Mutating a minibinder against a pectinesterase inhibitor domain

The starting design was a 63-residue minibinder, two helices joined by a very acidic stretch, modelled against a mostly helical site on a pectinesterase inhibitor domain-containing protein from fabids. All structures and outcomes here were computed, by comparing predicted interfaces, and none was measured.

Target sequence: MSSSPWLNILLLPILVASLFTNPMSDNEIQEKINYVCRQMEEFGFCNQTFNENLKSTTTDYVGLTQITIEQAITNSTNTHAFVQQLLESATSEPLRNALIECKNAYSTVVQSFHEAMKYFEQKEYSSMVKSEMVAPRAQSDCSSRFSISPYRKNPLADRNREMRIIIAMAIVTGHQLDVYTNQNMISFYLSFS

Starting binder: MDFKNMSDEEVDKLMEEADNAWDDFQKKNDDDDDDDDDDEDEERKAKELMLLAAIAWARSPRR

The two are predicted to dock like this:
Amino acid sequence: MSSSPWLNILLLPILVASLFTNPMSDNEIQEKINYVCRQMEEFGFCNQTFNENLKSTTTDYVGLTQITIEQAITNSTNTHAFVQQLLESATSEPLRNALIECKNAYSTVVQSFHEAMKYFEQKEYSSMVKSEMVAPRAQSDCSSRFSISPYRKNPLADRNREMRIIIAMAIVTGHQLDVYTNQNMISFYLSFS
Amino acid sequence: MDFKNMSDEEVDKLMEEADNAWDDFQKKNDDDDDDDDDDEDEERKAKELMLLAAIAWARSPRR
Repeated sequence: MSSSPWLNILLLPILVASLFTNPMSDNEIQEKINYVCRQMEEFGFCNQTFNENLKSTTTDYVGLTQITIEQAITNSTNTHAFVQQLLESATSEPLRNALIECKNAYSTVVQSFHEAMKYFEQKEYSSMVKSEMVAPRAQSDCSSRFSISPYRKNPLADRNREMRIIIAMAIVTGHQLDVYTNQNMISFYLSFS
Repeated sequence: MDFKNMSDEEVDKLMEEADNAWDDFQKKNDDDDDDDDDDEDEERKAKELMLLAAIAWARSPRR
């Protein structure tokens, strides 16, 4: 009497339609975060970095890209300052030489992400990603200075690991923004032809 | 692709190939009609190569 199969059938299309039309921004942004972070060396650090910096207006790859560039600038600037602080007390010539190389490398990373921010603000997303691609080589110049000293603790190990992940986050996220933007422009032009 | 077994030279070559592919796309875009299907495929391939190079770099054990 009360439990009609027809009633359940009618409710299922309404539920499905709600899923397709529901602007579930939290789930949608987390799915984008998951897509980026499963490509990273450490999913957890990537996911935490995004989620700690989300704003209520962060709903798409534009907002996620902004987070990655700001975090890259912050992390690289802080590490550059830390290296300069270490140089003030380092007396071993091999350590000093490694720290000088890392200071120069991190200065390059800082500048590359400032340039990326400029292109991001201009919505020049291909140029933005190209600017970010300067950072991998510079980061490797620093990291490689410590790989040939197997018995000494690397004072930059954690910072270099985190910087590597943030650089990759920025490039992968920026690539998604670039692809999404170009696909919409191509579809728009083809719609009028 | 096994990113953990790529040598530094292989990663550097992949990065160079990505740069060259992007530069070739940018130069062609200045001279040619952008509506060509081959141009769209070349653009996509260059950008995908750039992404692959970045991931290979990030996951290489030389870090």

On the binder's first helix, M15 lay against target M133 and P136, D19 formed a salt bridge with K130, and W22 rested on S126 and K130. On the second, K47 reached target S126 and D178, while M50, L51 and A54 covered a largely nonpolar surface including M133, I171 and V172. Binder W57 sat among target P136, Q139, R164 and I167, hydrogen bonding to S140 and the P136 backbone. Near the binder's C terminus, R59 bonded to the backbone of target Q39, and R63 met S140 and R164.

The first round made A58→N in the second helix, and the predicted hold on the target was stronger. The alanine had only grazed target E41, R164 and A168. Asparagine packed against E41 and A168 and hydrogen bonded to the backbones of E41 and R164, while binder I55 gained contact with target V172. A short amide seems well suited to reaching main-chain groups that a methyl cannot bond with. This variant became the current lead.

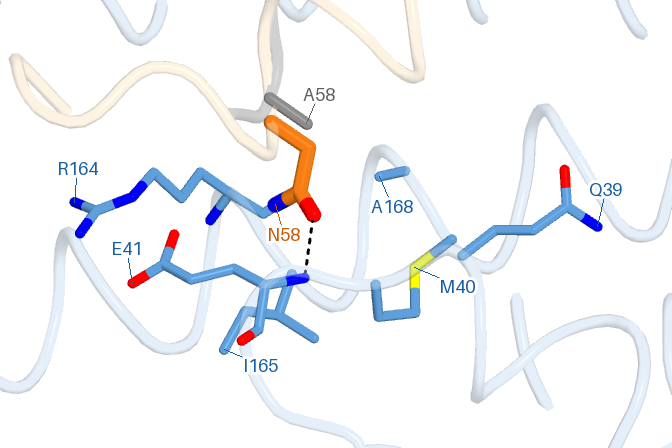
A58→N with target Q39, M40, E41, R164, I165 and A168, showing the old side chain in gray, the new one in orange and the target's residues in blue. Here and below, any dashes link polar atoms that lie close in one sampled model; only those that persist from model to model count as bonds in the text.

Round two, R63→D at the binder's tail, was predicted to be worse than the current lead. The arginine had lightly touched target E41 and R164, whereas aspartate only brushed S147. Such faint contacts explain little, though an acid may be less welcome near E41. R63 stayed.

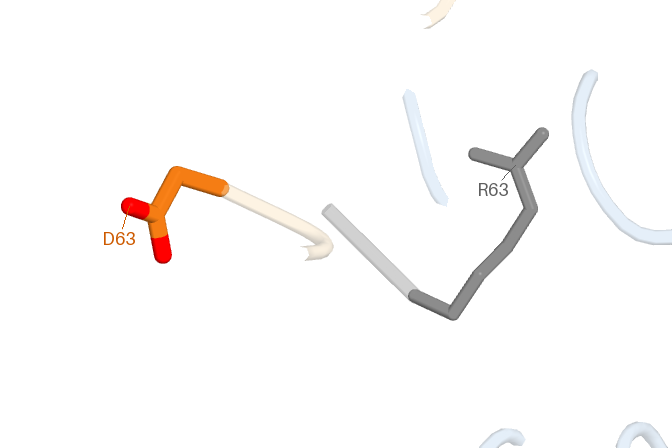
R63→D, with the old binder laid onto the new pose and no target residue close enough to draw.

Round three combined M15→L, R44→Q and R62→H, and computed affinity improved over the current lead. Leucine lay on target P136 as methionine had, and position 44 had no steady contact either way. H62 packed against and hydrogen bonded to target R164, where the arginine had made no lasting contact. Binder D12 also gained a backbone hydrogen bond with target R137, and R59 settled against Q39. No single mutation could be credited, and all three were carried forward.

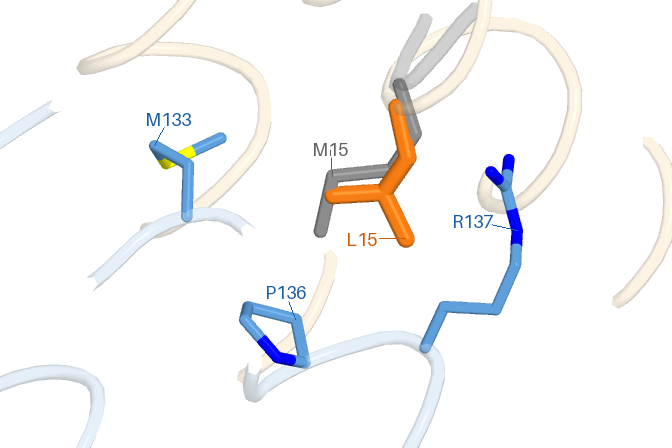
M15→L with target M133, P136 and R137.

In round four, with E48→D in the second helix, predicted recognition of the target was intact. Glutamate had just skimmed target H175, and the shorter aspartate hydrogen bonded to it. The new bond brought no clear advantage, so the current lead kept E48.

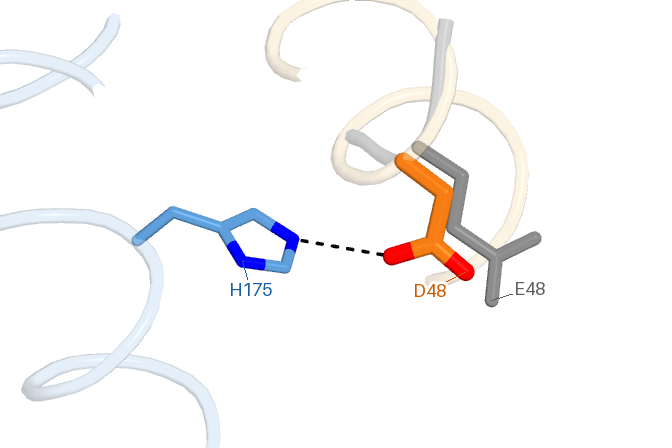
E48→D with target H175.

Round five gave the first helix L15→Y, and engagement was expected to be impaired. Leucine had rested on target P136. Tyrosine spread across M133, P136 and R137, but binder D12 lost its backbone hydrogen bond with R137. The ring may have been too bulky to let this end of the helix sit properly, despite touching more of the target. Leucine stayed.

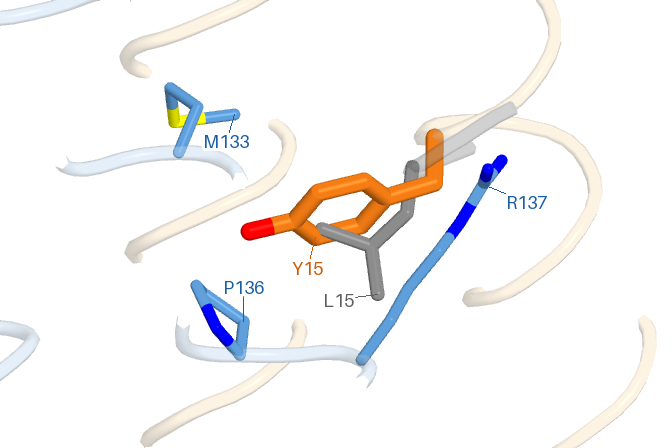
L15→Y with target M133, P136 and R137.

Edited by I55→V in round six, the binder was predicted to bind about as strongly. Isoleucine had packed against target Q39 and V172, which valine, a carbon shorter, scarcely reached. Binder H62 let go of target R164, and R63 came near that like charge. These changes apparently mattered little, and the mutation was not adopted.

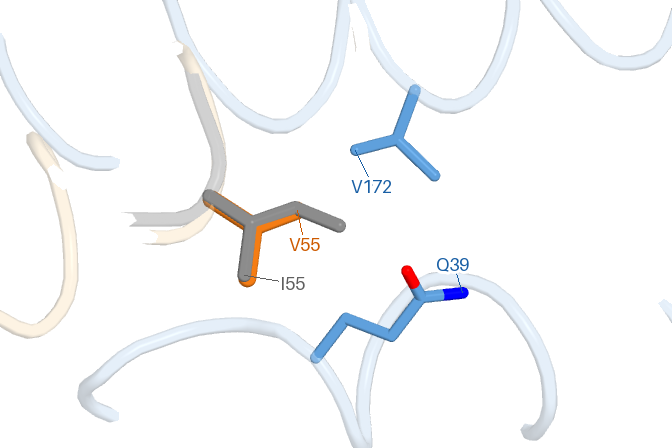
I55→V with target Q39 and V172.

Round seven brought L15→P, D19→E and R59→L together, and the modelled hold was far weaker. Beforehand, L15 had lain on target P136, D19 had paired with K130, and R59 had leaned on Q39 and M40. The variant could not be placed reliably, so there were no new contacts to read. Proline, which lacks the amide hydrogen a helix needs, was a natural suspect, but this round did not separate the three. None was kept.

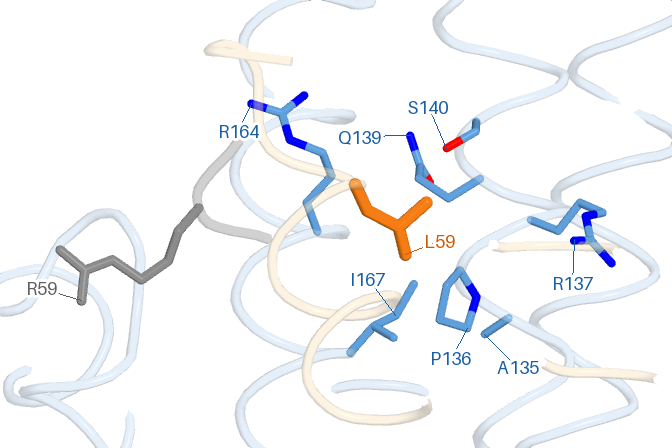
R59→L, with the variant laid onto the earlier design's pose, and target A135, P136, R137, Q139, S140, R164 and I167.

Round eight set K47→A against the current lead, and the prediction came out better. Lysine had hydrogen bonded to target S126 and formed a salt bridge with D178. Alanine gave up both and made a backbone hydrogen bond with H175. Elsewhere, binder R63 replaced H62 against target R164, and binder E43 came near the like-charged D178. Perhaps the small side chain let the helix seat more comfortably, and exposed salt bridges often earn little once lost water and flexibility are paid for. This variant became the current lead.

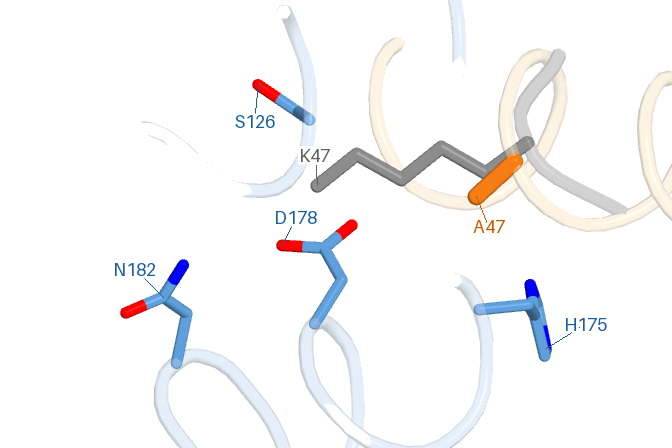
K47→A with target S126, H175, D178 and N182.

With W22→F in round nine, computed affinity declined. Tryptophan had covered target S126, S127 and K130 from the first helix, while phenylalanine reached only K130. Binder D19 also lost a salt bridge with target R137. The broad indole was probably needed to span this patch and steady the helix, and W22 was retained.

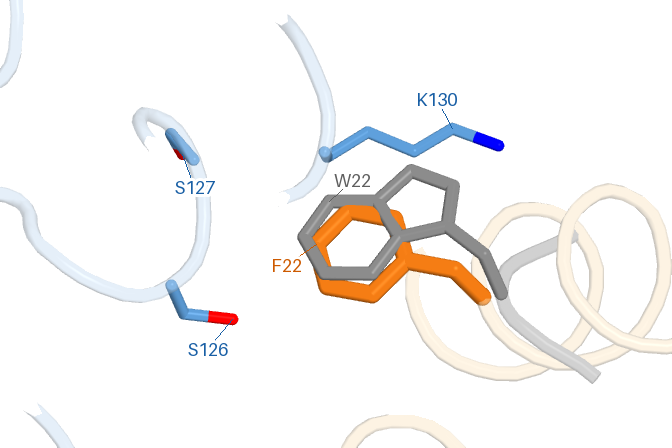
W22→F with target S126, S127 and K130.

Round ten tried E48→D on the new lead, and predicted recognition was about the same. Again a glancing contact with target H175 became a hydrogen bond, which suggested that either acid served at this position. E48 remained.

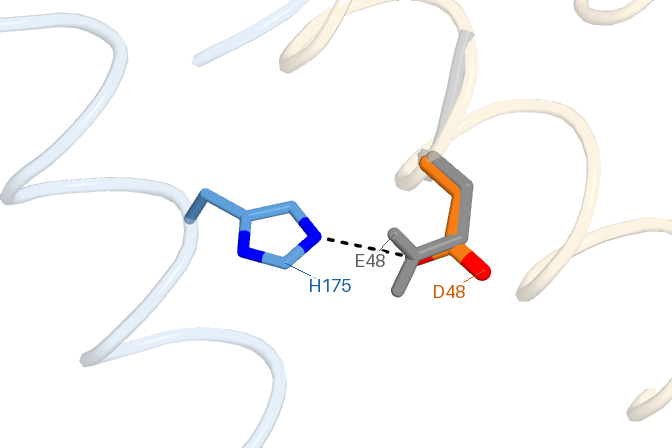
E48→D with target H175.

In round eleven the second helix took on A47→Q, W57→Y and R59→N, and engagement was expected to be severely impaired. A47 had made its backbone bond with target H175, R59 had rested on M40, and W57 had filled the site between P136, Q139, S140, R164 and I167. No trustworthy pose emerged for the variant. Tyrosine could hardly copy the indole's shape and bonding, but the other two mutations may have contributed, and all were discarded.

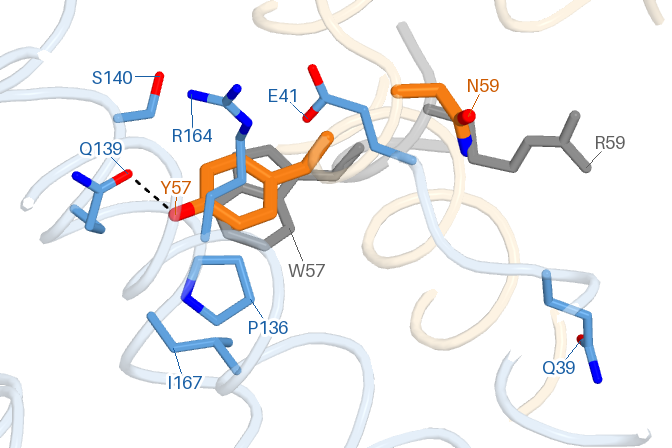
W57→Y and R59→N with target Q39, E41, P136, Q139, S140, R164 and I167.

Round twelve made L51→H, and the binder was predicted to bind about as strongly as the current lead. Histidine preserved leucine's packing on target V172 and H175 and added hydrogen bonds to Q39 and H175, while binder I55 slipped off V172. Polar gains may have offset lost nonpolar contact. The lead kept leucine.

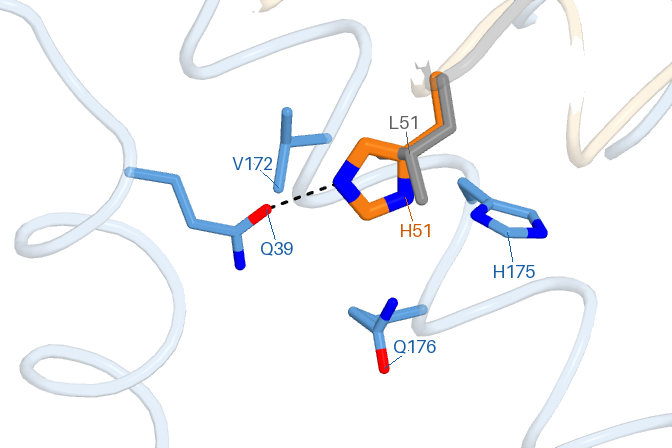
L51→H with target Q39, V172, H175 and Q176.

Round thirteen combined N5→K in the N-terminal loop, K13→R in the first helix and L49→A in the second, and the modelled hold was essentially unchanged. None of these positions touched the target steadily, before or after. Binder D12 lost its backbone bond with target R137, and H62 displaced R63 at R164, with no evident net effect. The mutations were left behind.

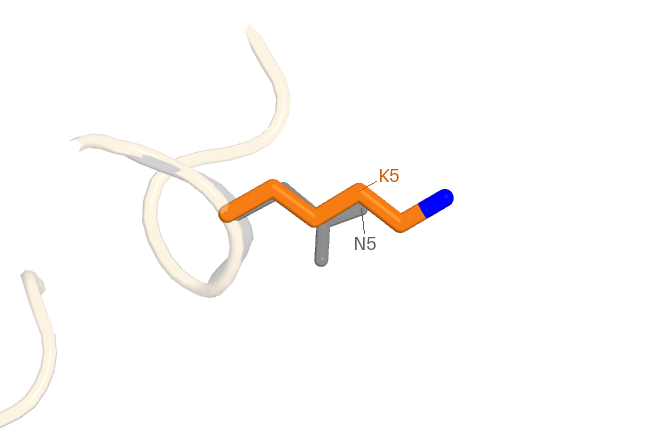
N5→K, with no target residue close enough to draw.

Round fourteen compared L15→N, E16→K and I55→Q with the current lead, and the prediction was far worse. L15 had packed on target P136 and R137, E16 had grazed R137, and I55 had lain against Q39 and V172. The variant's position was too uncertain to interpret. Making two nonpolar contacts polar while putting a positive charge near R137 could plausibly have done this, though the blame could not be divided. The lead stood.

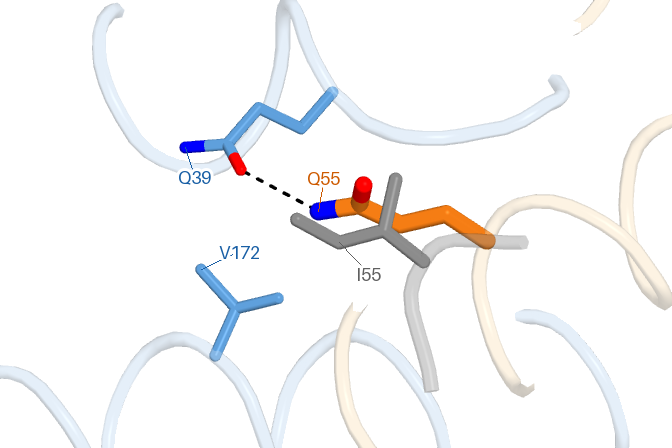
I55→Q with target Q39 and V172.

Round fifteen made L15→P alone, and computed affinity fell far below the current lead's. Leucine's seat on target P136 and R137 gave way to no dependable pose at all, probably because proline both distorted the first helix and removed that packing. It could therefore have been enough to account for round seven, leaving D19→E and R59→L unjudged. L15 was kept.

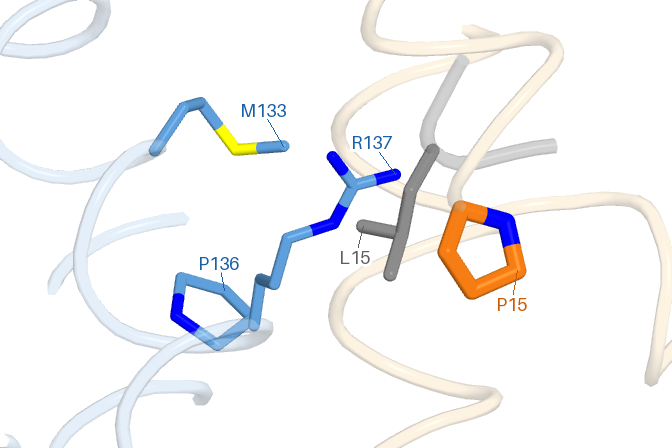
L15→P with target M133, P136 and R137.

With E43→K in round sixteen, predicted recognition was on a par with the current lead. Glutamate, early in the second helix, had sat near target D178, and lysine instead hydrogen bonded to S126. Relieving the apparent repulsion gave no clear benefit, perhaps because water screened it, and E43 stayed.

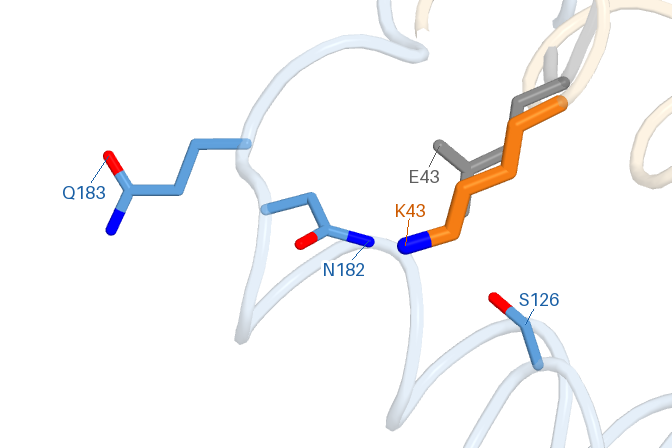
E43→K with target S126, N182 and Q183.

In round seventeen the binder took on E40→A, and engagement was expected to be preserved. Neither side chain at this second-helix position had steady contact with the target, which fitted the outcome. The mutation was not carried forward.

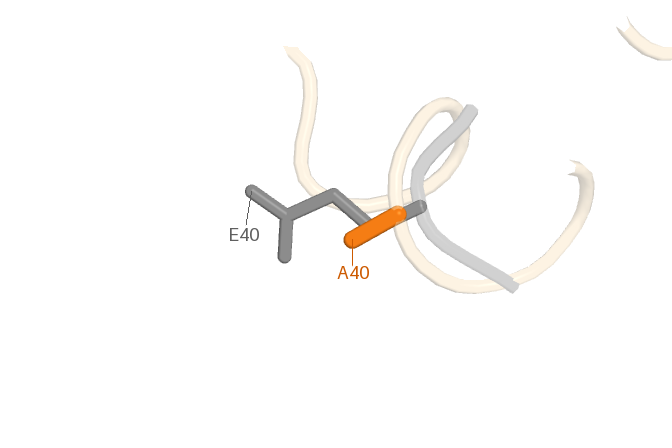
E40→A, with no target residue close enough to draw.

Round eighteen returned to I55→V, now with A47 present, and predicted binding was again about as strong. Valine loosened the contact with target Q39 and V172, and binder H62 took over from R63 at target R164. H62 had lost that contact with the same mutation earlier, so the tail's arrangement looked changeable. Isoleucine remained.

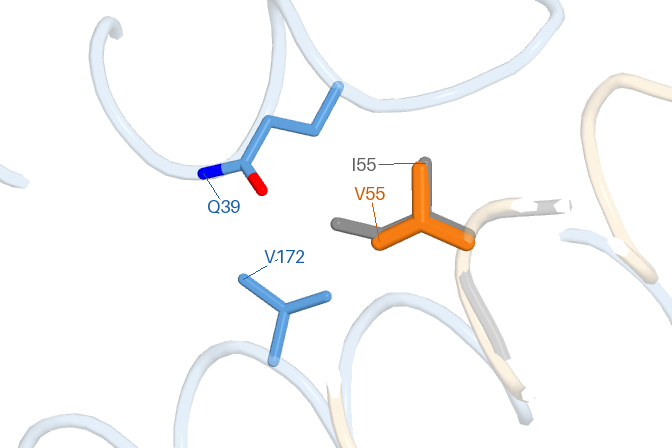
I55→V with target Q39 and V172.

The best design overall was the round-eight lead, carrying M15→L, R44→Q, K47→A, A58→N and R62→H. It was predicted to bind far better than the start, with a confidently modelled interface.

Final binder: MDFKNMSDEEVDKLLEEADNAWDDFQKKNDDDDDDDDDDEDEEQKAAELMLLAAIAWNRSPHR

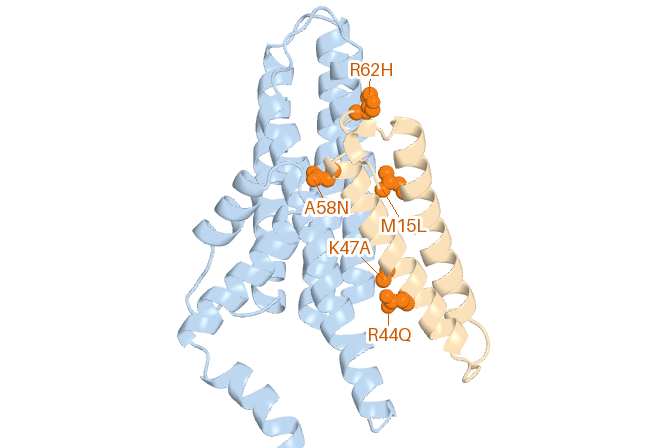
The whole final complex, with the target in pale blue, the binder in pale orange and the side chains that differ from the start as orange spheres.

For this target, the predictions favored a first helix with leucine at 15 against target P136 and R137 and tryptophan at 22 across S126, S127 and K130, with D12 and D19 pairing with the basic residues there. On the second helix they favored alanine over lysine at 47, near target H175, and asparagine at 58, bonding to the backbones of E41 and R164. Between those, binder M50, L51, A54 and I55 covered the target's nonpolar surface from V129 and M133 to I171 and V172, with histidine tolerated at 51 and valine at 55. W57 looked like an anchor between target P136 and R164, although it was never mutated alone. The predictions argued against proline or tyrosine at binder position 15, a smaller ring at 22 and aspartate at 63, and they gave no clear reward for extra hydrogen bonds at 43, 48 or 51.